The target was a bacterial HEPN domain-containing protein, possibly represented here by a single domain.

Target sequence: MTGFEQNYFQKQKFIDKQISQYFASARRDMEIAESAGIAEVRFKFAYDALIKIGIAVIAEKGYKVRSQPGHHVKILEKMSEILNDENISVLGNKMRQDRNRDFYEGGTIITKKEANEYLEFLKGIFNEVQNRPSDEN

Starting minibinder sequence: MRRLLRRLRSLIRALRAAPASRKSQEFEDFLDFVEKRYGPPPDFDGDDDDEEEDALEREQLESLIDVIARLLIRALRAR

All structures and binding changes described here were computed, not measured, with each variant judged by how a structure prediction model scored its interface.

## Variant 1

The replacement L64A shortened a leucine in the binder's fourth helix that lay against target K44 and F45. Predicted binding was reduced, and the starting design remained the incumbent. The variant could not be placed reliably on the target, perhaps because alanine was too short to reach these residues.

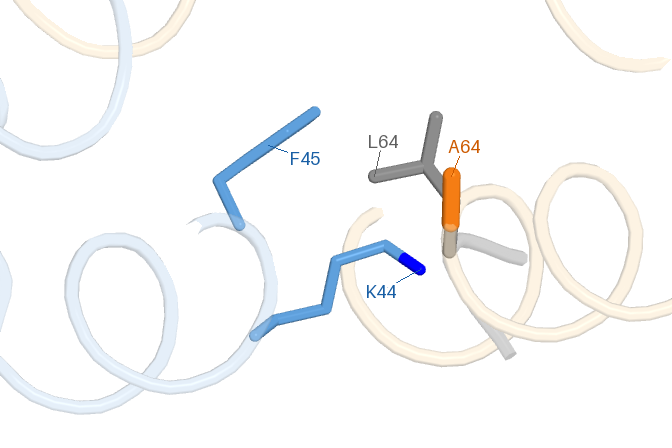
L64A beside target K44 and F45, with the old side chain gray, the new one orange and target residues blue. Dashes in these pictures mark polar contacts in a single prediction; the text follows the consensus of the predictions, so the two can differ.

## Variant 2

F30Y+L56F+Q60R+L64W altered four interface positions. F30, in the second helix, had touched target V41 and F45, while L56 met I51 and I55. Q60 had contacted D48 and made a backbone hydrogen bond with K44, and L64 rested on K44 and F45. The result was a large predicted loss, with no dependable binding arrangement. Every new side chain was larger, so crowding was a plausible cause.

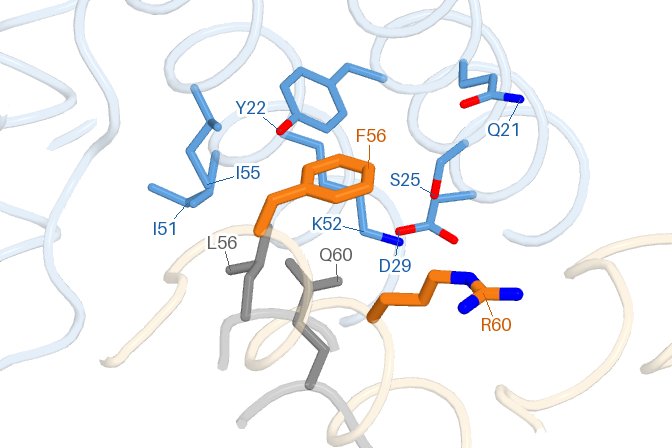
L56F and Q60R near target D29, I51, K52 and I55.

## Variant 3

In F33I+R37E+L64A+L71I, only F33 had lacked a steady contact. R37 had formed a salt bridge with target D29, close to the similarly charged R28 and K52; L64 had touched K44 and F45, and L71 had touched I38. The variant was far inferior by the score, and its placement was uncertain. L64A had been unfavorable alone, and glutamate at 37 may additionally have been repelled by target D29.

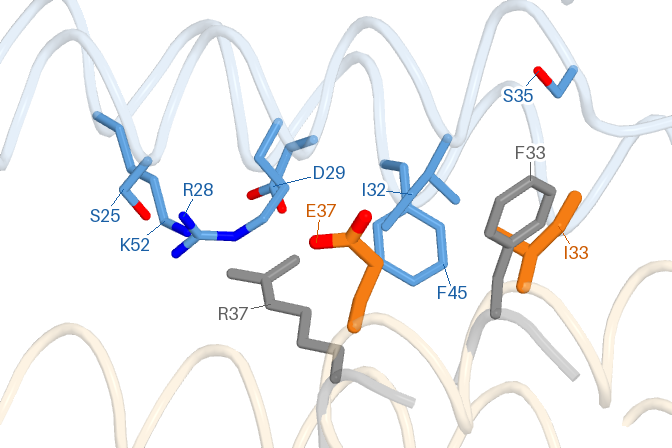
R37E and F33I near target R28, D29, I32 and K52.

## Variant 4

Q25K+R37L+L56I+V67L changed the non-contacting Q25, the R37 that paired with target D29, the L56 lying on I51 and I55, and the V67 beside K44. Predicted affinity was higher, and this variant became the incumbent.

K25 stayed clear of the target, and I56 kept the leucine's partners. L37 now rested against target R28, while L67 reached E40 and V41 as well as K44. Relief of charge repulsion at 37 and fuller packing at 67 may both have helped, since even charged residues offer nonpolar carbon along their side chains.

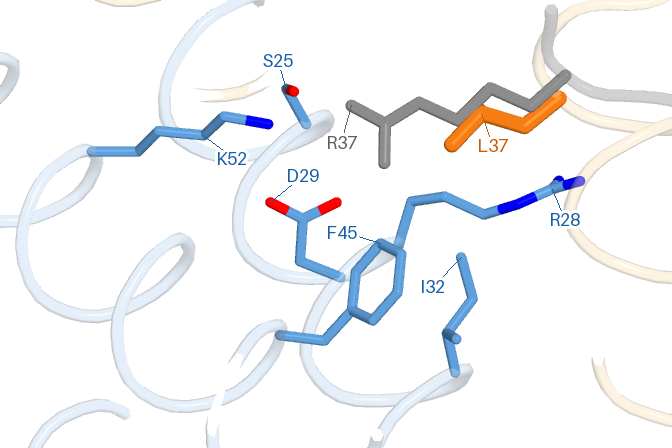
R37L among target R28, D29, I32 and K52.

## Variant 5

K36A truncated a second-helix lysine with no consistent target partner. Predicted binding was essentially unchanged, and the replacement was not kept. A36 likewise made no steady contact, although neighboring L37 picked up target I32. The lysine appeared dispensable.

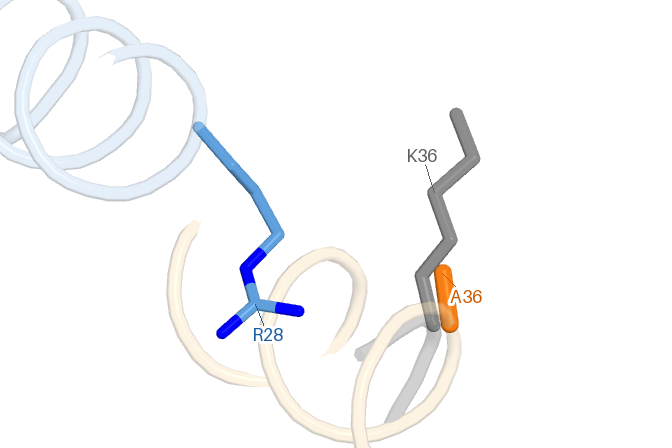
K36A near target R28.

## Variant 6

K36W+I56H+R70G+R77K replaced two lysine and arginine residues without steady contacts, K36 and R77, along with I56, which lay on target I51 and I55, and R70, which formed a salt bridge with D102. The modelled interface deteriorated sharply, leaving no trustworthy complex. Polar histidine probably suited the isoleucine patch poorly, while glycine removed the salt-bridging side chain and may have loosened the helix.

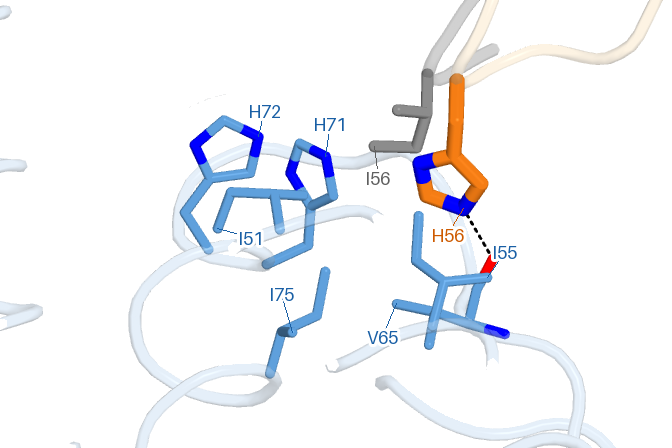
I56H near target I51, I55, H71 and I75.

## Variant 7

F27N+F30H+E59K+S63D replaced the phenylalanines covering target I38 (F27) and V41 and F45 (F30). It also changed E59, which hydrogen-bonded to target H71 and H72, and S63, which hydrogen-bonded to K44. Predicted affinity was much lower, and the model found no convincing orientation. Polar groups facing a hydrophobic surface could explain this, as could lysine's inability to accept hydrogen bonds from the histidines.

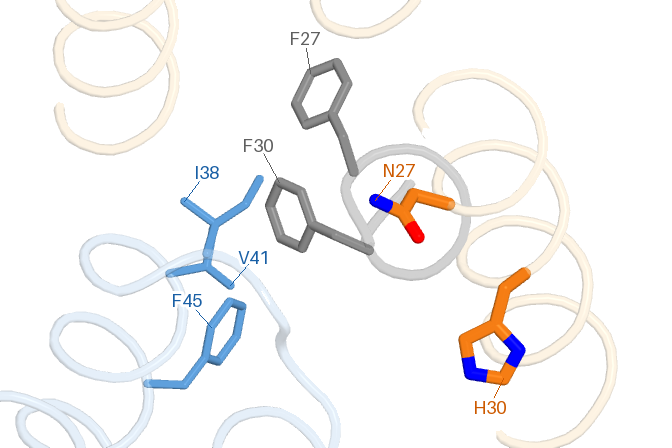
F30H and F27N, overlaid on the incumbent's pose, with target I38, V41 and F45.

## Variant 8

L71K changed a fourth-helix leucine that, in the incumbent, only grazed target V41. A large predicted loss followed, and the binder's position became uncertain. Although target E40 was nearby, a charged side chain was apparently ill suited to the nonpolar surface around V41.

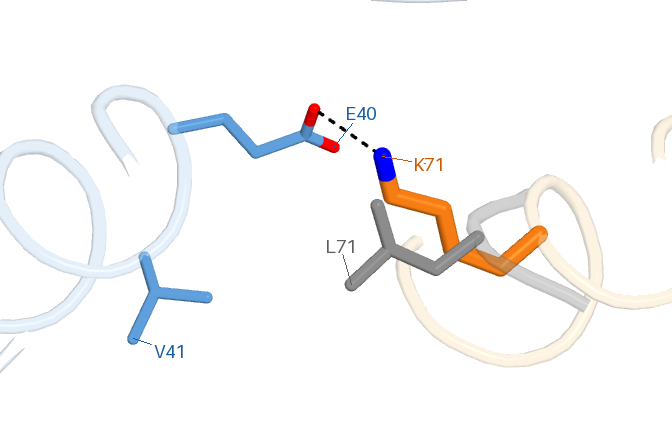
L71K beside target E40 and V41.

## Variant 9

K36N+L37M+E59D+L67H altered the non-contacting K36, the L37 against target R28, the E59 bonded to H71 and H72, and the L67 spanning E40, V41 and K44. Predicted binding was greatly reduced, with no reliable geometry to inspect. Aspartate kept the charge at 59 but may have fallen short of the histidines, and histidine at 67 may have fitted less well than leucine.

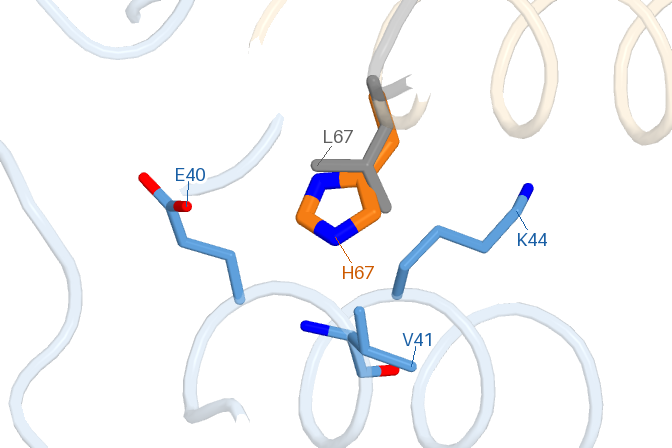
L67H, overlaid on the incumbent's pose, with target E40, V41 and K44.

## Variant 10

L71F returned to the leucine that lightly brushed target V41. The modelled interface improved, and the replacement was carried forward. F71 made substantial contact with target E40 and V41. Together with L71K, this suggested that the site favored a broad hydrophobic side chain able to fill the space leucine had left.

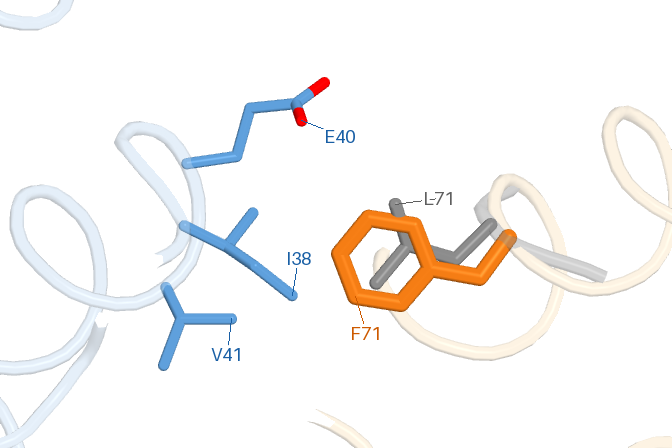
L71F near target I38, E40 and V41.

## Variant 11

F27V+F33S+F44E+S63G replaced three binder phenylalanines and a serine. F27 had touched target I38, F33 had come to rest on I32, and F44 lay in a loop without steady contacts; S63 had hydrogen-bonded to target K44. The variant was far superior by the score and became the incumbent.

V27 and G63 only skimmed their former partners, S33 still met target I32, and E44 found no partner. Elsewhere, binder E26 gained contact with I38, L37 with I32, and R70 with G107. Smaller side chains may have let the helices settle more snugly, but no single replacement could be credited.

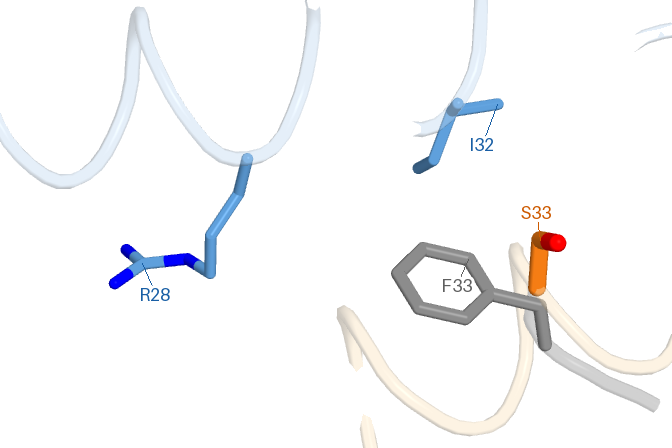
F33S beside target R28 and I32.

## Variant 12

E26R+G63A+L64M+F71M changed E26, which lay against target G37 and I38, and G63, which just reached K44. L64 had covered K44 and F45, and F71 now covered I38 and V41. The modelled interface deteriorated markedly.

R26, A63 and M64 retained the same partners, but M71 only grazed target I38, and binder R70 lost G107. Loss of the aromatic ring was a likely contributor, although charge reversal at 26 could also have mattered.

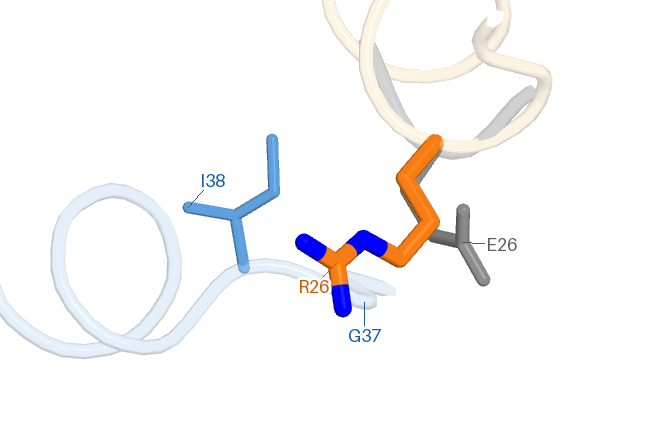
E26R beside target G37 and I38.

## Variant 13

In L37I+E59S+R70K+R74W, L37 had touched target R28, I32 and F45, and E59 had bonded to H71 and H72. R70 had formed salt bridges with E40 and D102 and touched G107, while R74 also paired with E40. Predicted affinity fell steeply.

I37 retained only target I32, S59 faintly touched R99, K70 moved to Y104, and W74 had no steady partner. Binder I56 also lost I51. The disappearance of the histidine bonds and the salt bridges probably accounted for much of the decline.

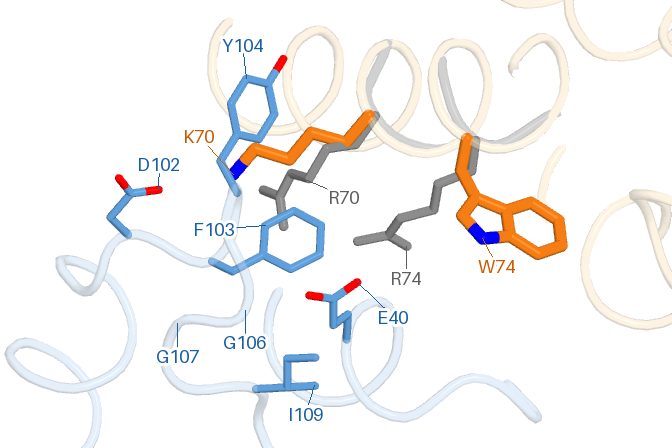
R70K and R74W near target E40, D102, Y104 and G107.

## Variant 14

L37I+I56V+E59V+L67M again altered L37, on target R28, I32 and F45, and E59, bonded to H71 and H72. I56 had been nestled among I51, I55, H71 and I75, and L67 lay across E40, V41 and K44. This brought a large predicted loss and an unresolved binding mode. Valine would fill less of the pocket at 56, and at 59 its side chain could form no hydrogen bonds.

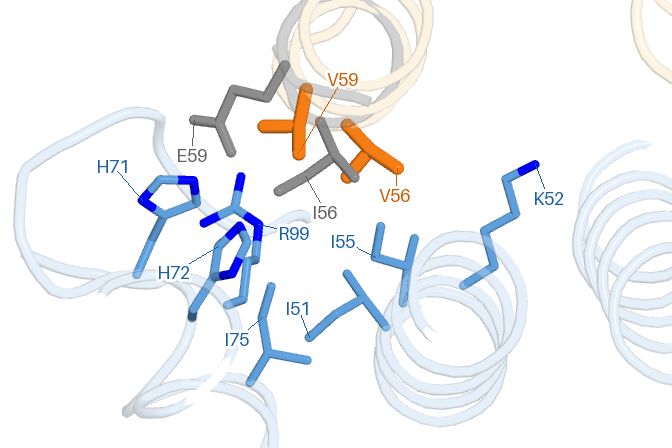
I56V and E59V, overlaid on the incumbent's pose, with target I51, I55, H71 and H72.

## Variant 15

L64N put a polar amide in place of the leucine against target K44 and F45. Predicted binding was about the same, so the incumbent stood. N64 hydrogen-bonded to K44, while binder R70 gained G106 and L67 lost E40. The new bond may have offset the lost packing, a compensation unavailable to alanine in the earlier background.

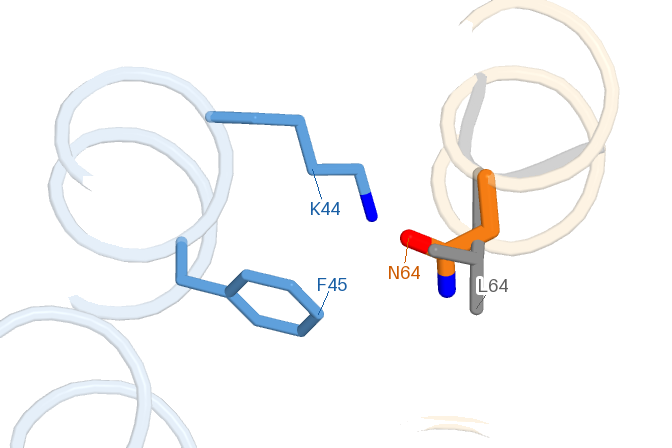
L64N beside target K44 and F45.

## Variant 16

L5I+E26D+E35I+L64N combined replacements at the non-contacting L5 and E35 with changes to E26, on target G37 and I38, and L64, on K44 and F45. The variant was comparable by the score and was not adopted. I5 and I35 made no steady contacts, D26 kept the glutamate's partners, and N64 again bonded to K44. A shorter acid thus seemed tolerable at 26.

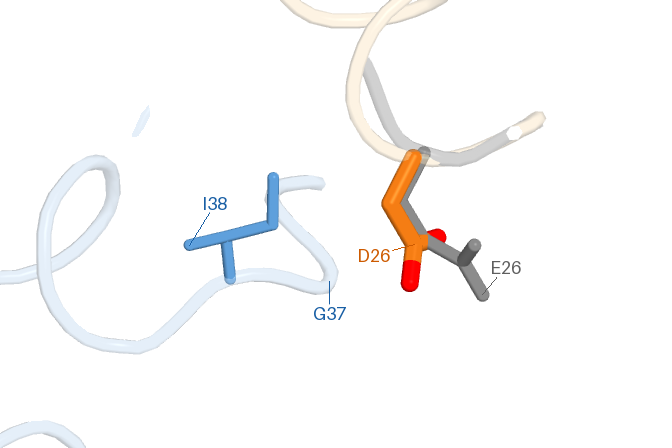
E26D beside target G37 and I38.

## Variant 17

F30W+E59M+L67F+F71L altered F30, against target V41 and F45, and E59, bonded to H71 and H72. L67 had spanned E40, V41 and K44, and F71 had covered I38 and V41. Predicted binding was sharply reduced, and no credible complex emerged. The variant reversed the favorable L71F and removed the carboxylate at 59, and the larger side chains at 30 and 67 may have crowded target V41.

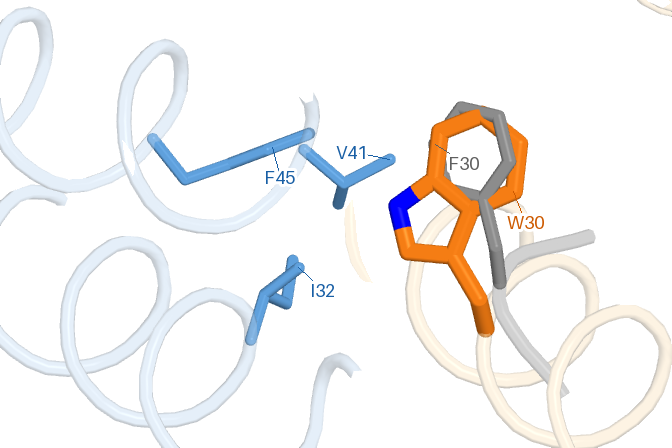
F30W near target I32, V41 and F45.

## What the target favored

The best design was variant 11, which carried Q25K+F27V+F33S+R37L+F44E+L56I+S63G+V67L+L71F. It was far superior to the start by the score, and its interface was predicted with confidence.

Final sequence: MRRLLRRLRSLIRALRAAPASRKSKEVEDFLDSVEKLYGPPPDEDGDDDDEEEDAIEREQLEGLIDLIARFLIRALRAR

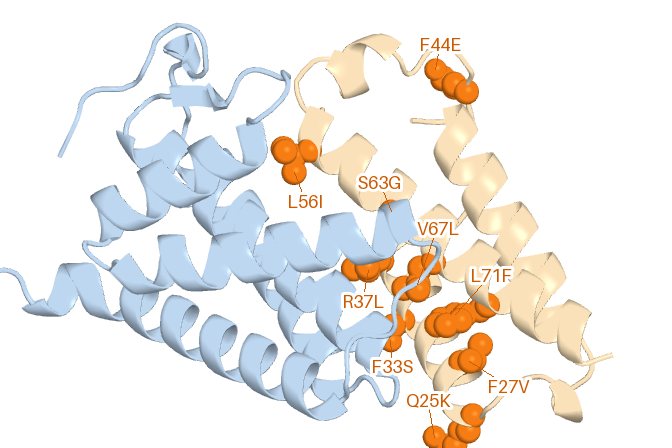
The final complex, with the target pale blue, the binder pale orange and side chains differing from the start as orange spheres.

The predictions favored hydrophobic coverage of target I32, I38, V41 and F45, supplied by binder F30, L37, L67 and F71, with I56 filling a separate patch around I51, I55 and I75. The evidence was clearest at 71, where phenylalanine outperformed leucine and lysine was strongly disfavored. Position 64 accepted either leucine for packing or asparagine for hydrogen bonding to target K44. Small residues at 27, 33 and 63 were favored as a group, alongside glutamate at binder position 44.

Polar contacts complemented this packing: binder E59 with target H71 and H72, Q60 with K44 and D48, R70 with E40 and D102, and R74 with E40. Every variant replacing one of these lost heavily in predicted binding, although each carried other changes too. The predictions therefore argued for retaining them, and against alanine at 64, polar residues at 30, 56 or 67, and enlarging several interface side chains at once.